Biochemist: What is the target, and where does the binder sit on it?

Structural biologist: It is transducin beta-like protein 2 from an arachnid, possibly just one domain. The modelled site is an exposed strand edge and the largely hydrophobic surface beside it.

Biochemist: Here is the target: MLTVSKDGTWKLWDTNIEYTKGQEPYLLKTQNHGISSKCVCALSPDGRTVAIASVTASDVSFYSAITGDLQAELKEIHPDPIRCMLFSPDGQYLFVASGRHIRVFHNVPGFENIILGLEEAKRNAKNMSMRDRLQTQIEEAKAVLNTFGKNS

And here is the starting minibinder, 71 residues long: SDVLEEKMTITRTGEGLKLTLRLIVKASMSDLDILLYVMDRVNAFMPPNRPVSVVIERKGDKKVVDVEVFN

This is the structural model for those sequences.
Amino acid sequence: MLTVSKDGTWKLWDTNIEYTKGQEPYLLKTQNHGISSKCVCALSPDGRTVAIASVTASDVSFYSAITGDLQAELKEIHPDPIRCMLFSPDGQYLFVASGRHIRVFHNVPGFENIILGLEEAKRNAKNMSMRDRLQTQIEEAKAVLNTFGKNS
Amino acid sequence: SDVLEEKMTITRTGEGLKLTLRLIVKASMSDLDILLYVMDRVNAFMPPNRPVSVVIERKGDKKVVDVEVFN
Repeated sequence: MLTVSKDGTWKLWDTNIEYTKGQEPYLLKTQNHGISSKCVCALSPDGRTVAIASVTASDVSFYSAITGDLQAELKEIHPDPIRCMLFSPDGQYLFVASGRHIRVFHNVPGFENIILGLEEAKRNAKNMSMRDRLQTQIEEAKAVLNTFGKNS
Repeated sequence: SDVLEEKMTITRTGEGLKLTLRLIVKASMSDLDILLYVMDRVNAFMPPNRPVSVVIERKGDKKVVDVEVFN
């Protein structure tokens, strides 16, 4: 679960808890996003990518939920304030609503975060068959990522 | 299918290609499904990482969808 605080941070929580044992959600990650105004946020379906937006500046910041690092920013995406953001169900796109318009962006930081997760899984792989499968998935994800970098 | 009408125009400009797309869809088609359909159509013709702008307006039992993709 993703929350945004007035203290200028976003927080990621684990909400997979046993209520009958009195367990509470616990904090997985906290990161300072530095935005002093009201914000909107979205969490990717795989939980690896956080989008934070200032409603006053019409900018979107992408953070890795894995590392906590800022990965990318989209500047001045629309003159109207951002009303909401939503990731597509497969995580490929971020939809950003401003005024009457919906801007659609590819979730490029999401592919970077997928690669990070696959590389960690490969380092922990128990056999060569699993390592080979994971390496193929990494290469496929990198190929998609490269299509965004070669557009000029 | 929930897509009733579709008109796509692709124009060469001095800076590359411009795509516009107009859809008429059933009002029962969700905005999410509309956006996913739009992206499938746009990705077939345009390079990735181009800004896509979508306007969805409900007109009775239909929705009118206007799409622009810029260089």

How do they meet?

Structural biologist: All structures and outcomes here are computed, not measured. In the binder's third strand, Val52 and Val54 form backbone hydrogen bonds with target Val104 and Ile102, while Glu57 makes a salt bridge with target Arg100. The binder's first helix rests against a patch that includes target Pro89, Tyr93 and Phe95.

Biochemist: For the first round, would T9E help or hurt the interaction?

Structural biologist: Neither, really, according to the prediction. Position 9 lies in the binder's first strand, where neither threonine nor glutamate keeps contact with the target. The starting sequence remains our working design.

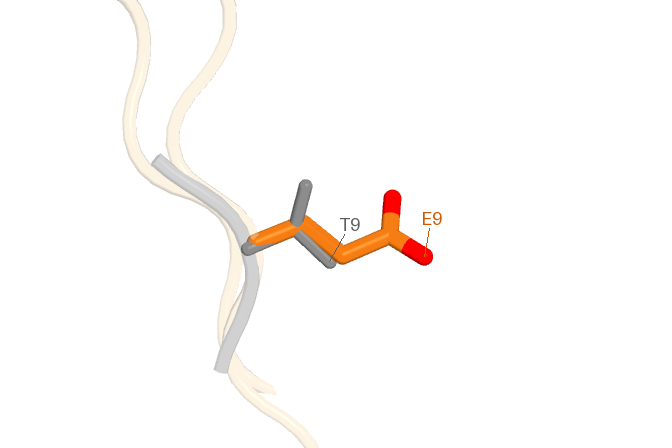
T9E is shown with the old side chain gray and the new one orange; target residues, blue in close-ups, are too distant to appear here. Only one of the repeated predictions is pictured each time, with dashes for its possible hydrogen bonds; the text follows the consensus of the predictions, so the two can differ.

Biochemist: Is the binder worse after S53D?

Structural biologist: No, it is predicted to bind far better. Ser53, in the third strand, hydrogen-bonds to target His101 and Arg103. Aspartate keeps the His101 bond, lies against both residues and forms a salt bridge with Arg103. Pairing a negative charge with that arginine probably explains the gain, though binder Pro48 also picks up contact with target His106. S53D joins the working design.

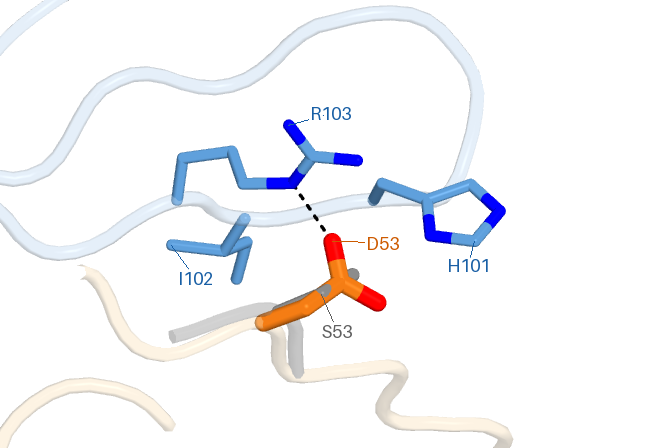
S53D is shown with target His101, Ile102 and Arg103.

Biochemist: Would swapping the working design for the P48Y+D53E variant improve our hit?

Structural biologist: No, it is a predicted setback, so we keep neither substitution. In the loop before the third strand, Pro48 touches target His106 and hydrogen-bonds to it through the backbone; tyrosine lies against target Asn151 instead. Glu53 retains the bond to His101 and the salt bridge with Arg103. The lost loop contact may be the cost, but this round cannot separate the two changes.

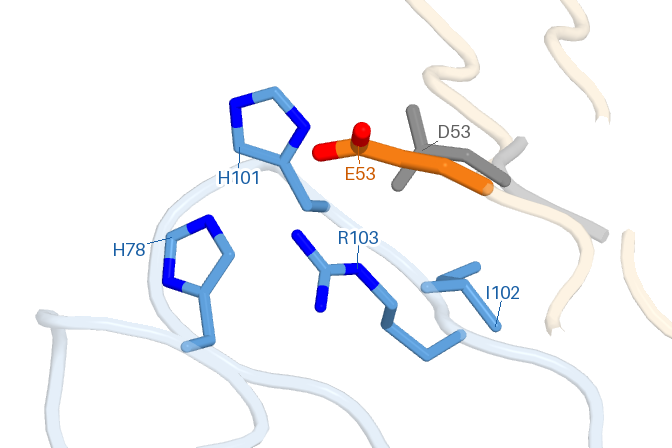
D53E is shown with target His78, His101, Ile102 and Arg103.

Biochemist: Would ordering A44P+V54I give me a better binder than I have now?

Structural biologist: Yes, a better one is expected. Position 44, in the first helix, has no stable target contact before or after, and Ile54 keeps valine's backbone bond to target Ile102. Elsewhere, binder Met46 gains contact with target Phe105 and His106, and the backbone bond to His106 passes from Pro48 to Pro47. Binder Leu32 leaves target Pro89 and Phe95. The loop may be settling more favorably, although neither substitution can take the credit alone. Both are carried forward.

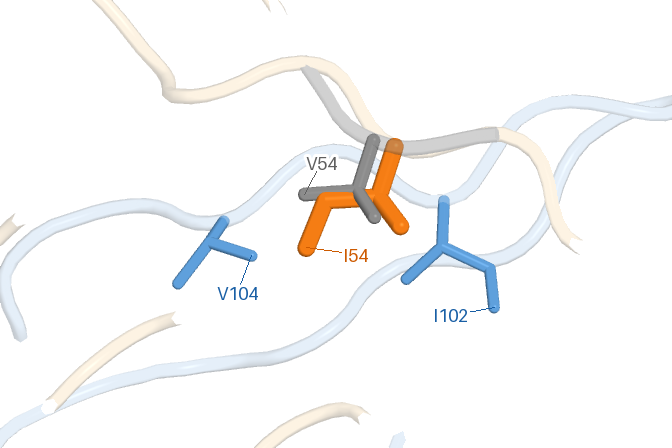
V54I is shown with target Ile102 and Val104.

Biochemist: Would V55S help or hurt?

Structural biologist: Hurt, and badly, in the prediction. Val55 in the third strand rests against target His101, whereas serine only grazes His101 and Arg100. The new Met46 and Pro47 contacts disappear, and Leu32 and Pro48 recover their earlier ones. A nonpolar side chain here seems to support the arrangement of the wider interface. Valine stays.

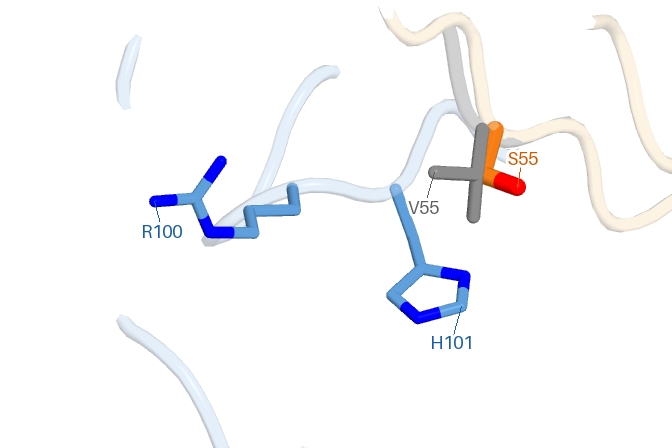
V55S is shown with target Arg100 and His101.

Biochemist: Is the binder worse after N43E+I54K?

Structural biologist: Yes, it is predicted to bind far worse, and we drop the pair. In the working design, helix residue Asn43 hydrogen-bonds to target Tyr93, and Ile54 pairs with target Ile102. The variant cannot be placed reliably on the target, so its contacts are unknown. A lysine charge near hydrophobic Ile102 and Val104 could be costly, but Glu43 may contribute too.

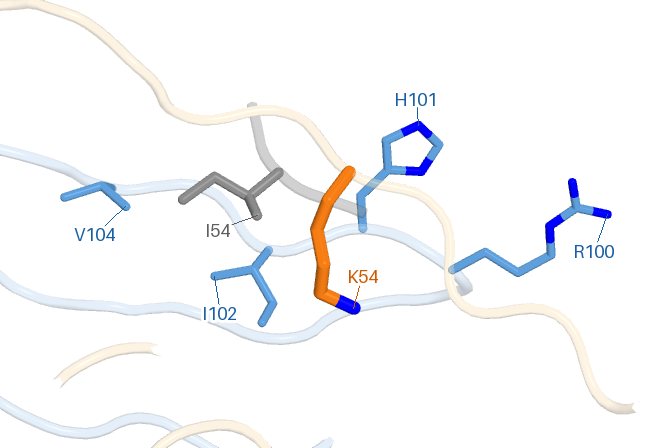
I54K is shown with target Arg100, His101, Ile102 and Val104.

Biochemist: Would switching to T9E+D40E improve our hit?

Structural biologist: No, it is computed to be a lateral change. Neither position 9 in the first strand nor position 40 in the first helix engages the target consistently, with either the old or the new side chain. The working design stands.

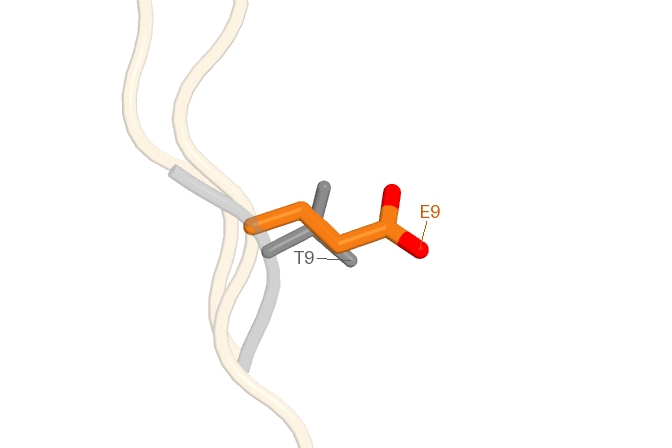
T9E is shown with no target residue near enough to draw.

Biochemist: Would ordering M46F+I54T get me a better binder?

Structural biologist: No, a worse one is predicted. Loop residue Met46 nestles against target Tyr93, Phe105 and His106, while phenylalanine finds no lasting contact. Thr54 keeps the backbone bond to target Ile102. Binder Pro47 loses its bond to His106, Pro51 leaves target Arg103, and the helix contacts shift. A rigid ring may fit less well than flexible methionine, or threonine may be too polar for its surroundings. We take neither.

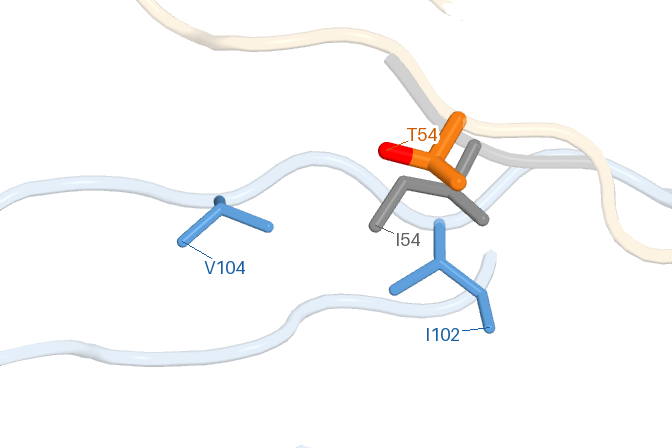
I54T is shown with target Ile102 and Val104.

Biochemist: Does V55I help or hurt the interaction?

Structural biologist: Neither, as modelled. Isoleucine lies against target His101 just as valine does. Set beside the serine result, this suggests that a branched, nonpolar side chain suits the position, with no benefit from the extra carbon. We keep Val55.

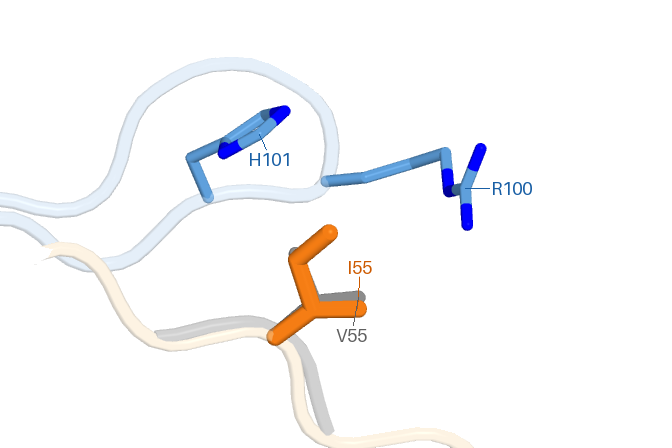
V55I is shown with target Arg100 and His101.

Biochemist: Is V52A+V55G a worse binder than the working design?

Structural biologist: Yes, far worse by prediction. Ala52 preserves the backbone bond to target Val104 but loses valine's packing against it. Gly55 gives up target His101 and merely brushes Arg100. The binder's loop also loses Met46 and Pro47 contacts around target Phe105 and His106. Backbone pairing apparently needs side-chain support, and glycine may loosen the strand, though each substitution's share is unknown. Both valines remain.

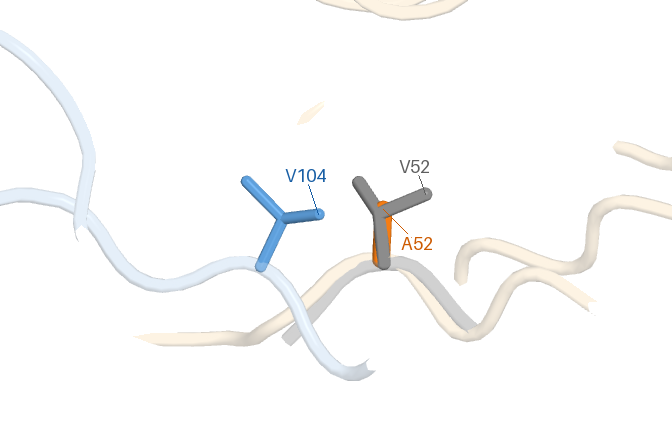
V52A is shown with target Val104.

Biochemist: Would swapping in D2P+T9S be an improvement?

Structural biologist: No, the prediction is a sideways move. Position 2, in the binder's opening loop, and position 9 make no persistent target contact before or after. Neither substitution is adopted.

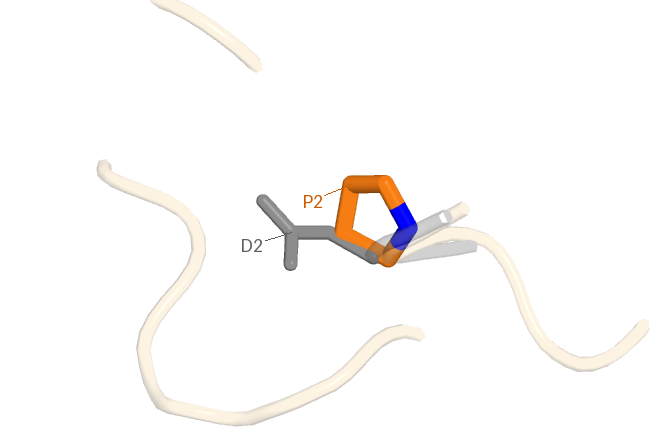
D2P is shown with no target residue close enough to appear.

Biochemist: If I order L35H+L36W, do I get a better binder?

Structural biologist: No, expect a far worse one. In the first helix, Leu35 sits against target Phe95 and Ile102, and Leu36 against target Pro89. The variant has no trustworthy modelled placement, so I cannot describe new contacts. Histidine may be too polar for this patch, or tryptophan too bulky. We retain both leucines.

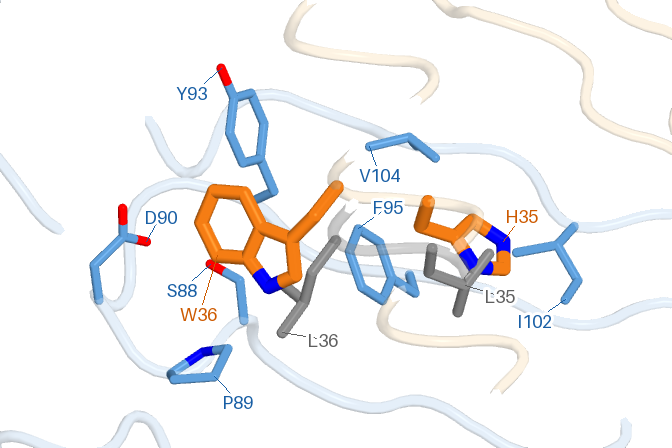
L35H+L36W is shown with nearby target residues, including Pro89, Tyr93, Phe95 and Ile102.

Biochemist: Would N43G+G60D help or hurt?

Structural biologist: Neither, really, in the computed result. Gly43 loses asparagine's hydrogen bond to target Tyr93 and hardly reaches that residue, while binder loop position 60 has no regular target contact either way. That hydrogen bond looks dispensable, but the working design is unchanged.

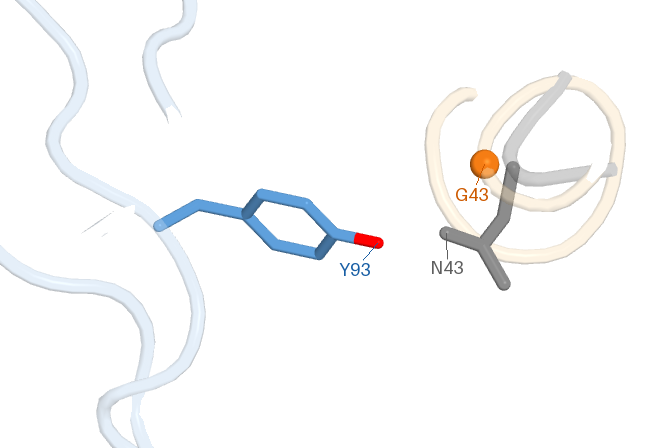
N43G is shown with target Tyr93.

Biochemist: Is the binder worse after P47A+V52I?

Structural biologist: Yes, it is predicted to bind worse. Ala47 loses the backbone bond to target His106, while Ile52 keeps both its bond and its packing with target Val104. Binder Asn49 gains a hydrogen bond to the backbone of target Phe148, and Pro51 loses target Arg103. Proline's rigidity may help shape the loop, though the larger Ile52 could also matter. Neither goes forward.

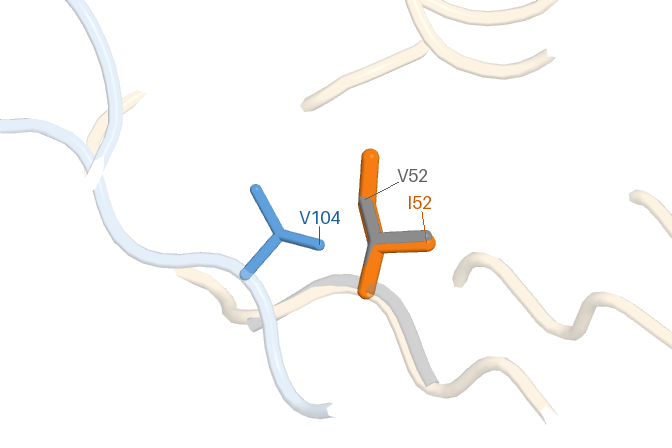
V52I is shown with target Val104.

Biochemist: Would moving to N43G+D53E improve our hit?

Structural biologist: No, it is a predicted lateral change, and we leave it aside. Gly43 again only skims target Tyr93. Glu53 loses the contacts with target His101 but keeps the salt bridge to Arg103, suggesting that charge matters more than length here. It also points toward P48Y as the trouble in the earlier pair, although the working design has changed since then.

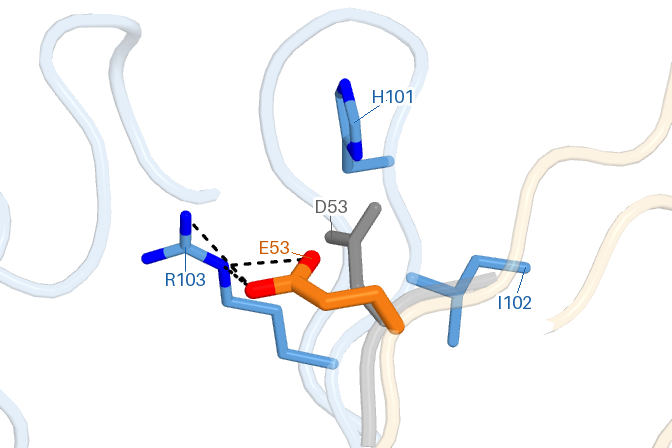
D53E is shown with target His101, Ile102 and Arg103.

Biochemist: Would ordering L36F+V55Q give me a better binder?

Structural biologist: No, a far worse one is predicted, so we reject the pair. Phe36 still touches target Pro89 and Gln55 still touches target His101, so the contacts do not explain the drop. Polar glutamine would fit the pattern at position 55, but phenylalanine's bulk cannot be excluded.

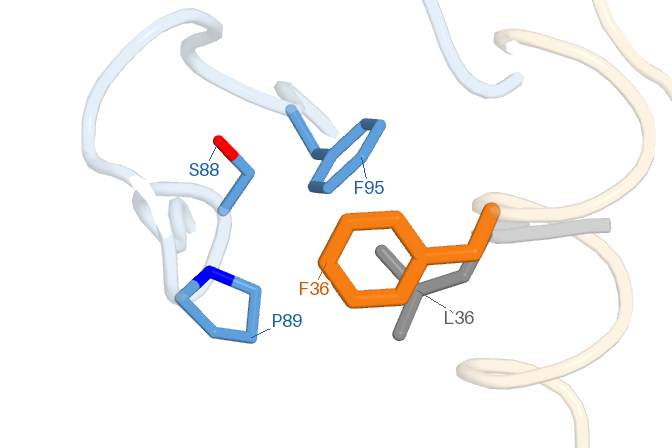
L36F is shown with target Ser88, Pro89 and Phe95.

Biochemist: Which design comes out best overall?

Structural biologist: The one carrying A44P+S53D+V54I. It is predicted to bind far better than the start, with a confidently modelled interface. Its sequence is: SDVLEEKMTITRTGEGLKLTLRLIVKASMSDLDILLYVMDRVNPFMPPNRPVDIVIERKGDKKVVDVEVFN

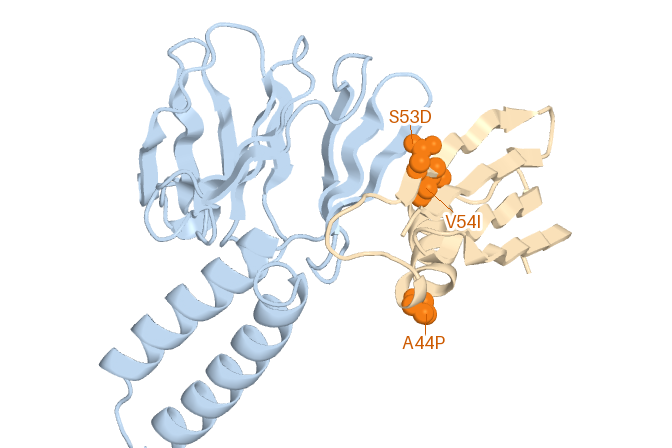
The final complex is shown with the target pale blue, the binder pale orange and the side chains changed by A44P+S53D+V54I as orange spheres.

Biochemist: So what does this target want from a binder?

Structural biologist: The predictions favor a strand that pairs with target Ile102 and Val104 and carries branched, nonpolar side chains: Val52, Ile54, and valine or isoleucine at 55. They favor an acid at binder position 53 facing target Arg103, with aspartate giving the clearest single gain. Glu57 pairs with target Arg100, though no round tests it.

Beside the strand, they favor binder Leu35, Leu36 and the untested Met39 covering the hydrophobic patch, with Met46 and Pro47 holding the loop against target His106. Binder positions 2, 9, 40, 43 and 60 appear tolerant in the rounds that leave predicted binding unchanged.

The firmest thing to avoid is serine at 55. Paired substitutions argue more tentatively against shrinking the strand's valines, putting polar or charged side chains at 35, 54 or 55, adding aromatic rings at 36 or 46, and replacing loop prolines 47 and 48.